# Paired swaps in a minibinder against UPF0145 protein Halru_0581

The target is UPF0145 protein Halru_0581.

Target sequence: MEIVTTETIPDEEIEEALGIARGNTVKARNVGRDITQSIRNITGGELKAYSELLTDARDEAIARMTDDAAAMGADAVVNVRMESSEIAGGSSEVIAYGTAVTLQ

Starting design, a 75-residue minibinder: SAKARSLREQAEEFEEIAEAAARRQGLGVTVRFDLDPETGRVLELTFTGDPNRPIPDDVIEFARAQRDFLRFLAQ

Computed backbone of the complex, before any changes:
């Protein structure tokens, strides 16, 4: 399945828009903790762990969006956007979404 | 564009995180993602700091991971 952030896919024609595909990862297991405070106290090993957490959450959100699109019978997802509140907020969610489409 | 502006905002947050991590280790490091203002593509990732002190590997690795993410979003 093709995943793009553009409205179109080079050399492909969109046949039909099927709807919004979306996937999210919820990371607020420790809801009472301020992640901004944790980052300010971060050690070298903790920065690496945080970086891996971000990467894993992003990959999972994309995978869930892709599965959602596949369940619709999509060939691709266009206009893909990702949003994350983890950088500035105390709780975190990574969301991926786009328009599920078929290709001719 | 709204996409390029969103990418700029995300890049600035990653810069702040990387700089804060370096500062906790006693290092004044500037981390900068240079983005194309029209497309939001990352043109360059630069680190500026004390020439006599190496930039910590974890700061570099964090910034590079976020560069790859920003490049994905700018496609």
């Amino acid at each position: 399945m093709e995943i793009v952030t553009t409205e179109t896919i080079p050399d492909e024609e969109i046949e039909e828009a099927l709807g919004i595909a979306r996937g999210n990862t919820v990371k607020a297991r420790n809801v009472g903790r301020d992640i901004t405070q944790s980052i300010r106290n971060i050690t070298g090993g903790e920065l690496k762990a945080y970086s891996e957490l971000l990467t894993d959450a992003r990959d999972e959100a994309i995978a869930r969006m892709t599965d959602d699109a596949a369940a619709m019978g999509a060939d691709a997802v266009v206009n893909v956007r990702m949003e994350s509140s983890e950088i500035a907020g105390g709780s975190s969610e990574v969301i991926a979404y786009g328009t599920a489409v078929t290709l001719q | 564009s709204a996409k390029a502006r969103s990418l700029r905002e995300q890049a600035e947050e990653f810069e702040e995180i990387a700089e804060a991590a370096a500062r906790r280790q006693g290092l004044g490091v500037t981390v900068r993602f240079d983005l194309d203002p029209e497309t939001g593509r990352v043109l360059e990732l630069t680190f500026t700091g004390d020439p006599n002190r190496p930039i910590p590997d974890d700061v570099i690795e964090f910034a590079r991971a976020q560069r790859d993410f920003l490049r994905f979003l700018a496609q």

Every structure and every verdict on binding below is computed by a model; none is measured.

## R24L + F72W

The R24L + F72W change is predicted to hurt, so the starting design stays the reference. In the reference, Arg24 on helix 1 lies against the target's Asn41, and Phe72 on helix 2 against its Ile62. The model cannot place the mutant reliably, so its new contacts are unknown. Leu24 cannot hydrogen-bond through its side chain, which may suit polar Asn41 poorly.

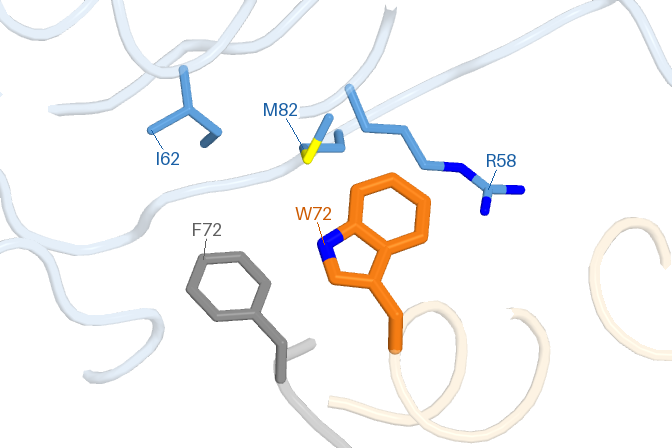
F72W, with the old side chain in gray, the new one in orange and the target's Arg58, Ile62 and Met82 in blue, the mutant laid onto the earlier design's pose. Only one of the repeated predictions is pictured each time, with dashes for its possible hydrogen bonds; the text counts only contacts that most of the models share.

## R24H + F69Q

Regarding the target, the R24H + F69Q mutant is predicted to be a worse binder than the reference, which is kept. Arg24 touches the target's Asn41, while Phe69 on helix 2 packs against its Arg58 and Met82. No trustworthy pose emerges for the mutant. One likely cost is the aromatic ring at 69, since polar Gln is a poor match for greasy Met82.

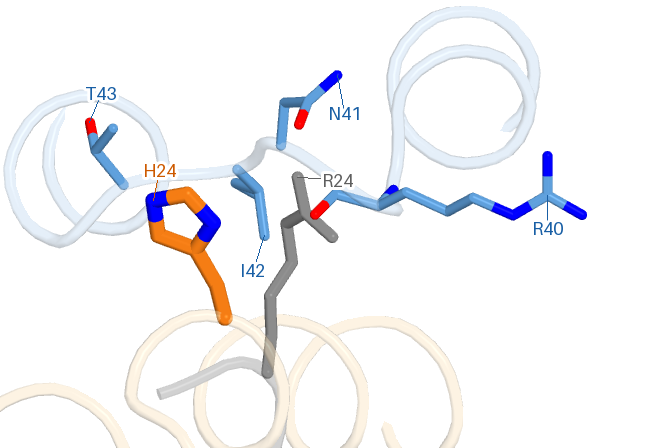
R24H beside the target's Arg40, Asn41, Ile42 and Thr43.

## A21L + A65N

It is the A21L + A65N mutant whose binding is modelled here, and that binding is weaker than the reference's; the reference stands. Ala21 on helix 1 rests on the target's Leu47, and Ala65 on helix 2 makes only slight contact with its Ser51. The mutant's pose is too uncertain to read. Both new side chains are larger, so crowding is a plausible cause.

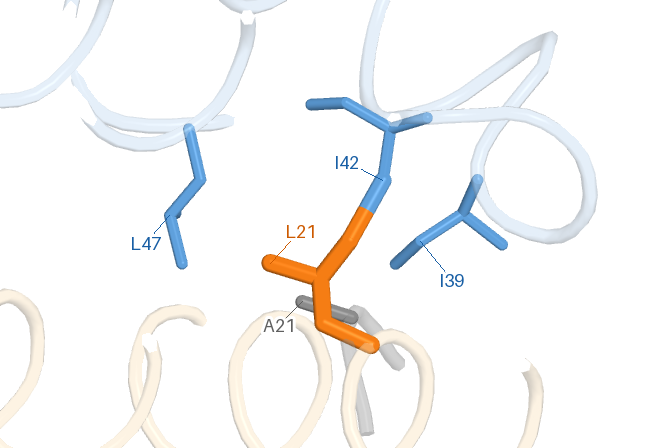
A21L beside the target's Ile39, Ile42 and Leu47.

## I17W + L73H

The I17W + L73H change is expected to weaken binding, and the reference is unchanged. Ile17 on helix 1 packs against the target's Ile39 and Tyr50. Leu73 on helix 2 packs against its Met82, and its backbone hydrogen-bonds to the target's Thr5. How the mutant would sit is unclear. Trp17 is much bulkier than Ile, and His73 is more polar than Leu; either could disturb these greasy contacts.

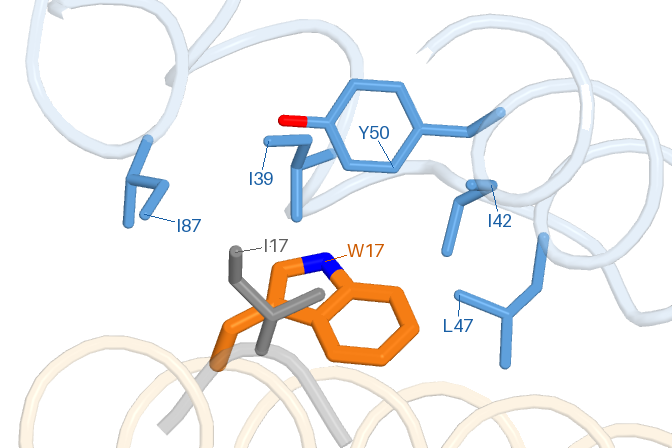
I17W near the target's Ile39, Ile42, Leu47, Tyr50 and Ile87, the mutant laid onto the earlier design's pose.

## A21R + Q75G

Regarding the target, the A21R + Q75G mutant is predicted to bind less well than the reference, which carries on. Ala21 lies on the target's Leu47; Gln75, in the C-terminal loop, hydrogen-bonds to its Thr5 through the binder's backbone. The model settles on no dependable arrangement for the mutant. A long, charged Arg in place of small Ala probably fits badly against Leu47.

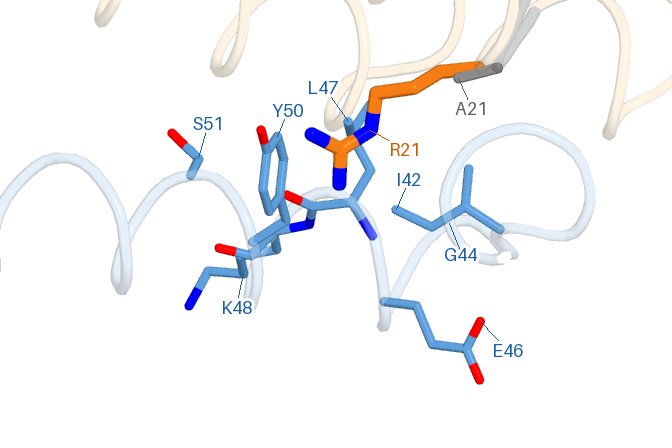
A21R near target residues including Ile42, Leu47, Tyr50 and Ser51, the mutant laid onto the earlier design's pose.

## F14L + R24I

It is the F14L + R24I mutant that is assessed here, and its predicted binding is weaker than the reference's, so nothing is carried forward. Phe14 on helix 1 only grazes the target's Arg58, and Arg24 lies against its Asn41. The mutant's contacts cannot be trusted enough to describe. Like Leu, Ile offers Asn41 no side-chain hydrogen bond, which may matter here.

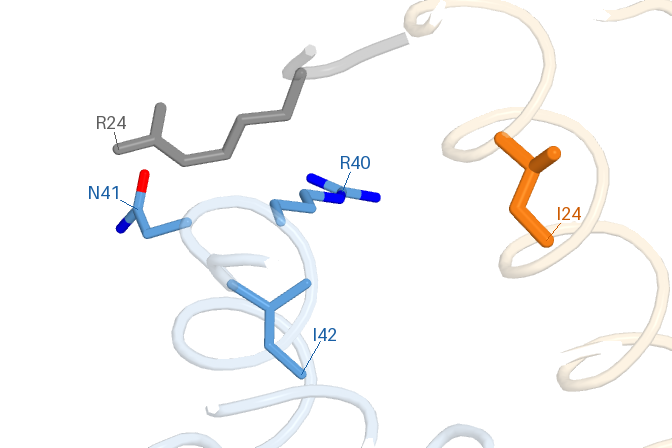
R24I near the target's Arg40, Asn41 and Ile42, the mutant laid onto the earlier design's pose.

## F62M + F69E

The F62M + F69E change seems, by prediction, to hurt, and the reference holds. Phe62 on helix 2 packs against the target's Leu47, Tyr50 and Ser51, and Phe69 against its Arg58 and Met82. The model gives the mutant no firm placement. Both swaps remove an aromatic ring, and Glu69 also sets a charge near Met82, a likely penalty even with Arg58 close by.

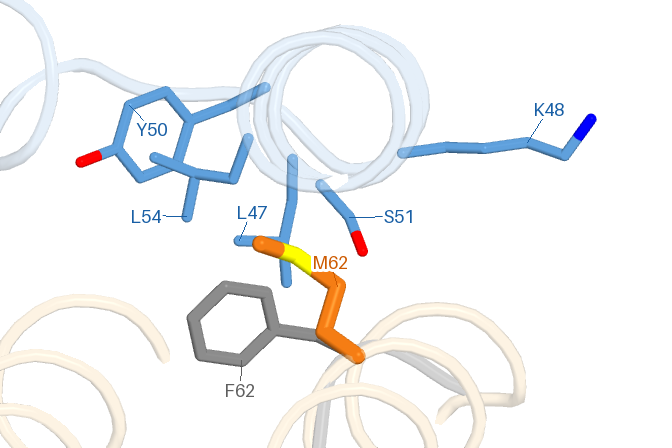
F62M near the target's Leu47, Lys48, Tyr50, Ser51 and Leu54, the mutant laid onto the earlier design's pose.

## R24Q + F69E

Regarding the target, the R24Q + F69E mutant is predicted to be a worse binder than the reference, which stays in place. Arg24 and Phe69 start from the same contacts as before, with the target's Asn41 and with its Arg58 and Met82. The mutant's position is again unresolved. Gln24 can hydrogen-bond, so lost polarity is not an obvious fault there; the missing ring at 69 is the likelier suspect.

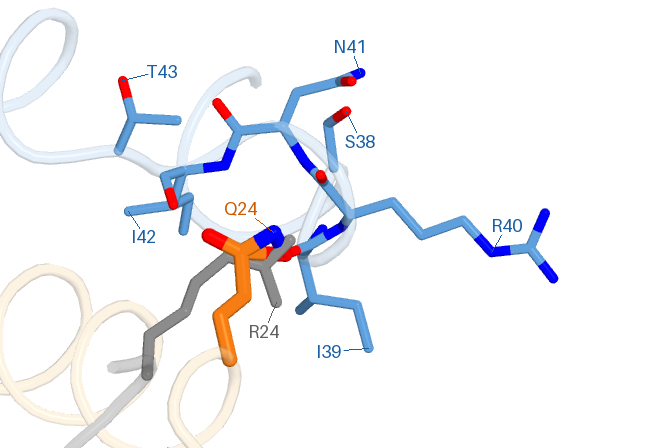
R24Q near target residues including Arg40, Asn41 and Ile42.

## R24L + F62A

It is the R24L + F62A mutant whose binding is predicted here, and that binding is weaker than the reference's. The reference is retained. Phe62 covers the target's Leu47, Tyr50 and Ser51, while Arg24 meets its Asn41. No reliable new contacts can be listed. Ala62 is far smaller than Phe and probably leaves much of that greasy surface uncovered.

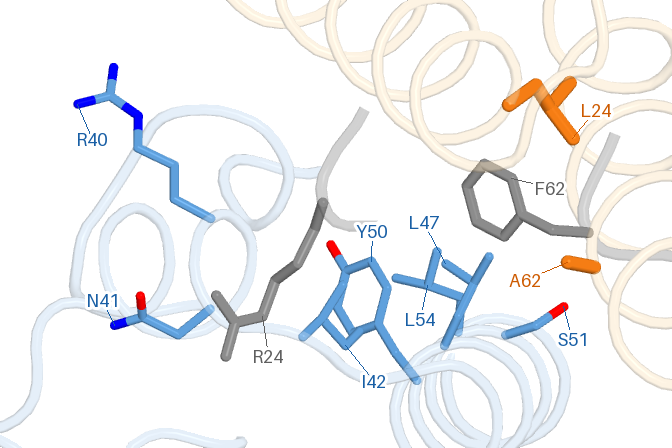
F62A and R24L near target residues including Asn41, Leu47 and Tyr50, the mutant laid onto the earlier design's pose.

## R24N + F69Y

The R24N + F69Y change is predicted to help by a large margin, and this mutant becomes the reference. Asn24 still lies against the target's Asn41, and its side chain now hydrogen-bonds to the backbone of the target's Arg40 and Ile42. Tyr69 keeps the contacts of Phe69 with Arg58 and Met82. The new hydrogen bonds at 24 may explain much of the gain, but the two swaps are not separated.

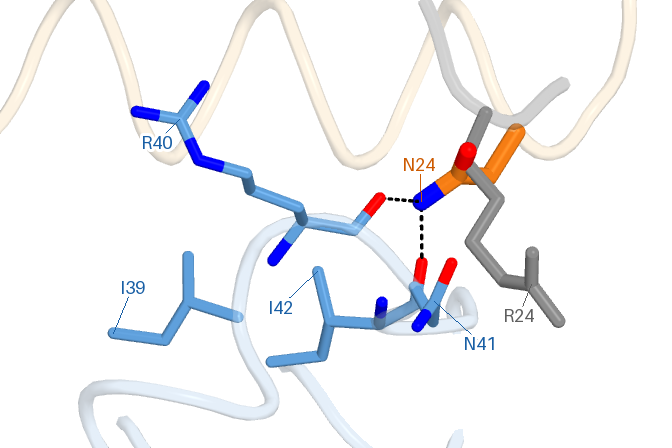
R24N beside the target's Ile39, Arg40, Asn41 and Ile42.

## A65P + L73V

Regarding the target, the A65P + L73V mutant is predicted to bind about as well as the reference, which is kept. Pro65 still makes only light contact, and Val73 still packs against the target's Met82. Elsewhere, Gln10 and Tyr69 gain hydrogen bonds to the target's Ser84, while Phe72 loses its packing on Ile62. Gln75 trades its backbone hydrogen bond to Thr5 for a side-chain one. These gains and losses may roughly cancel.

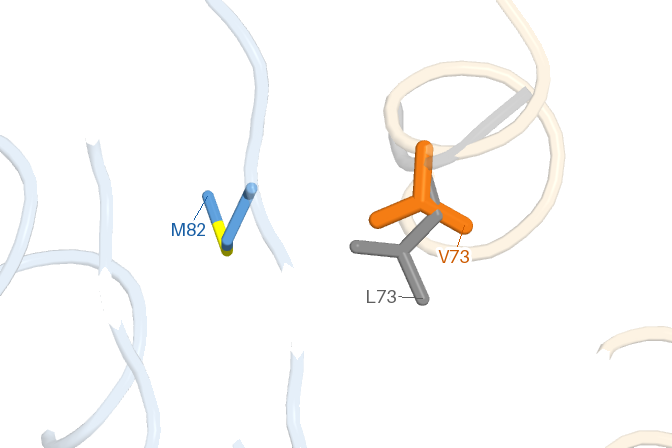
L73V beside the target's Met82, the old binder laid onto the new pose.

## V59S + F62A

It is the V59S + F62A mutant that is modelled here, and its predicted binding is far weaker than the reference's. The reference does not change. Val59 on helix 2 lightly touches the target's Leu47, next to the broader packing of Phe62 on Leu47, Tyr50 and Ser51. The mutant has no dependable pose. Both swaps shrink greasy side chains, which probably strips cover from the same patch.

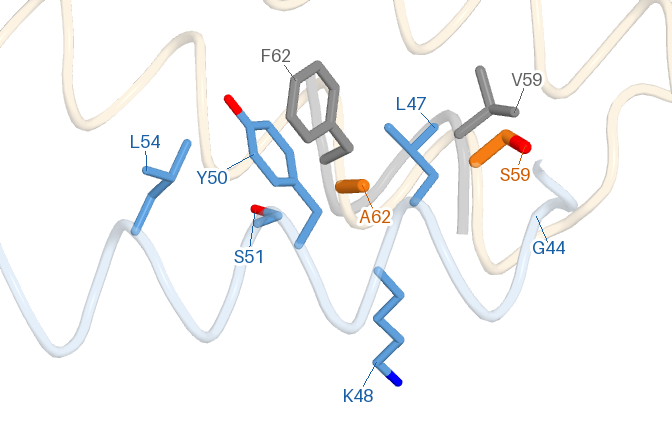
F62A and V59S near target residues including Gly44, Leu47, Tyr50 and Ser51.

## Q66E + A74P

The Q66E + A74P change is predicted to hurt, leaving the reference as it was. On helix 2, Gln66 hydrogen-bonds to the target's Arg58; Glu66 forms a salt bridge with it instead, as opposite charges allow. Pro74, like Ala74, only brushes Thr5. Gln75 loses its backbone hydrogen bond to Thr5, which may contribute, but the contacts do not settle why the mutant ranks lower.

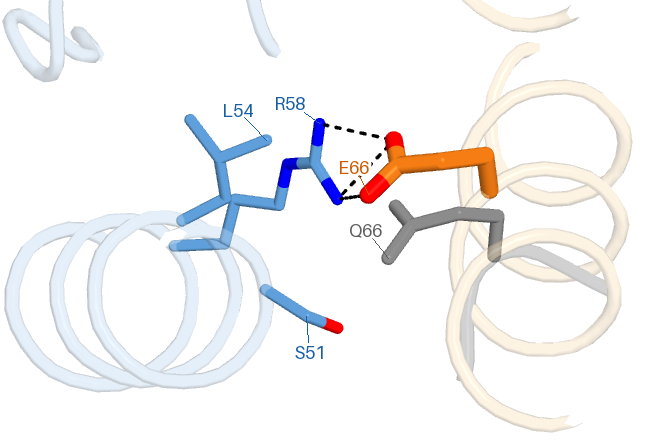
Q66E beside the target's Ser51, Leu54 and Arg58.

## Y69F + Q75G

Regarding the target, the Y69F + Q75G mutant is predicted to be a worse binder than the reference, which remains. Phe69 keeps the packing of Tyr69 on Arg58 and Met82. Gly75 loses both the backbone hydrogen bond to the target's Thr5 and most of the contact with it. Gly has no side chain to pack, a probable part of the loss, though removing the Tyr hydroxyl could also count.

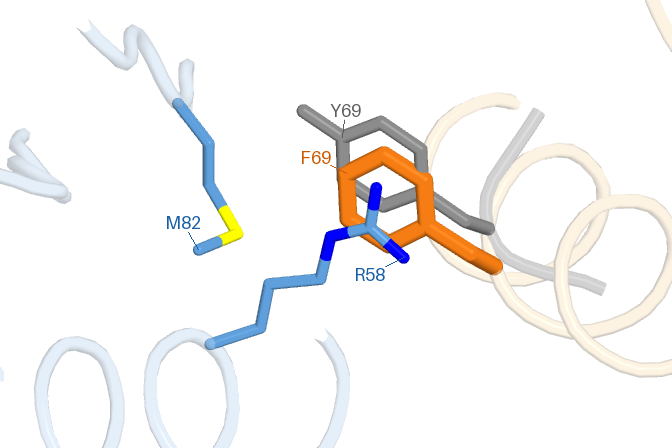
Y69F beside the target's Arg58 and Met82.

## A21L + V59D

It is the A21L + V59D mutant whose binding is predicted here, and that binding is far weaker than the reference's, so the reference is kept. Ala21 and Val59 both meet the target's Leu47, Val59 only lightly. The mutant cannot be placed with confidence. Asp59 would bring a negative charge towards a greasy residue, a likely penalty, and the larger Leu21 may add crowding.

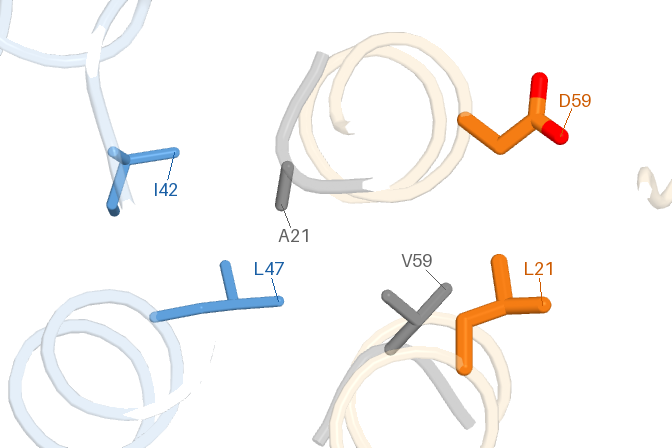
A21L and V59D near the target's Ile42 and Leu47, the mutant laid onto the earlier design's pose.

## A2Y + S6E

The A2Y + S6E change is predicted to help, and the mutant becomes the reference. Residue 2 lies in the N-terminal loop and residue 6 at the start of helix 1. Neither has a steady contact with the target before or after the swaps, so the contacts do not explain the gain.

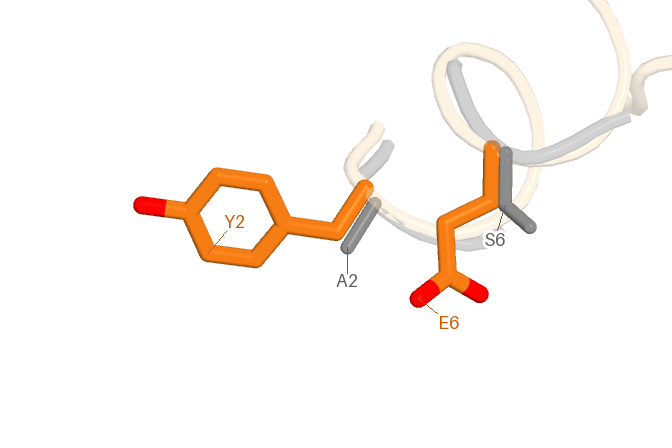
A2Y and S6E, with no target residue close enough to be drawn.

## K3N + F14Y

Regarding the target, the K3N + F14Y mutant is predicted to be a far better binder than the reference, and it takes over that role. Lys3 in the N-terminal loop barely meets the target's Thr5, and Asn3 has no steady contact. Tyr14 hydrogen-bonds to the target's Arg58, which Phe14 only grazed. Nearby, the backbone of Ser1 gains hydrogen bonds to Thr5 and Arg81, and Tyr2 packs on Thr5. The added polar contacts probably help, but neither swap is isolated.

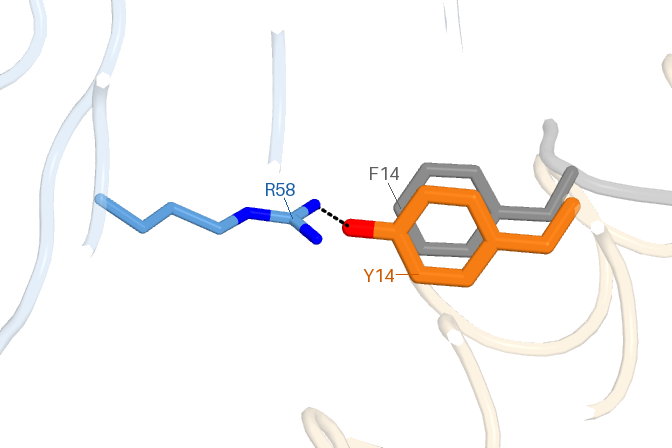
F14Y beside the target's Arg58.

## The final design

The K3N + F14Y mutant is the overall best, and its binding is predicted to be far stronger than that of the starting design. It also carries R24N, F69Y, A2Y and S6E. In its confident predicted pose, Glu6 forms a salt bridge with the target's Arg81, and Tyr2 packs on Thr5 and Arg81 and hydrogen-bonds to the backbone of Met82.

Final design: SYNARELREQAEEYEEIAEAAARNQGLGVTVRFDLDPETGRVLELTFTGDPNRPIPDDVIEFARAQRDYLRFLAQ

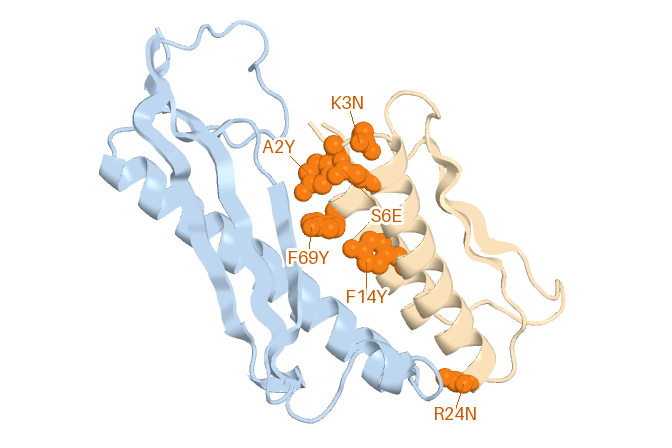
The whole final complex, with the target in pale blue, the binder in pale orange and the side chains that differ from the start as orange spheres.

## What this target wants from a binder

The predictions favor a greasy centre with polar contacts around it. Facing the target's Leu47, Tyr50 and Ser51, position 62 favors Phe: Met and Ala both appear in weaker mutants, always with a partner swap. Position 21 favors small Ala, since Leu and Arg both accompany losses. Position 59 favors Val over Ser or Asp, and position 17 Ile over Trp, with the same doubt about partners.

Against the target's Arg58 and Met82, position 69 favors an aromatic ring. Tyr is in the best design, while Gln and Glu appear only in weaker mutants. Position 73 favors a greasy side chain: Val holds level with Leu, whereas His comes with a loss.

Position 24 favors Asn, which reaches the backbone of the target's Arg40 and Ile42. Leu, Ile, His and Gln all rank lower there, though never tested alone. Tyr14 and Gln66 supply hydrogen bonds to Arg58; the salt bridge from Glu66 does not bring a better ranking in its one pairing.

At the binder's ends, the predictions favor Tyr2 and Glu6 near Arg81, and Gln75 rather than Gly near Thr5. What to avoid is bulk at 21, lost rings at 62 and 69, and charge facing Leu47 or Met82.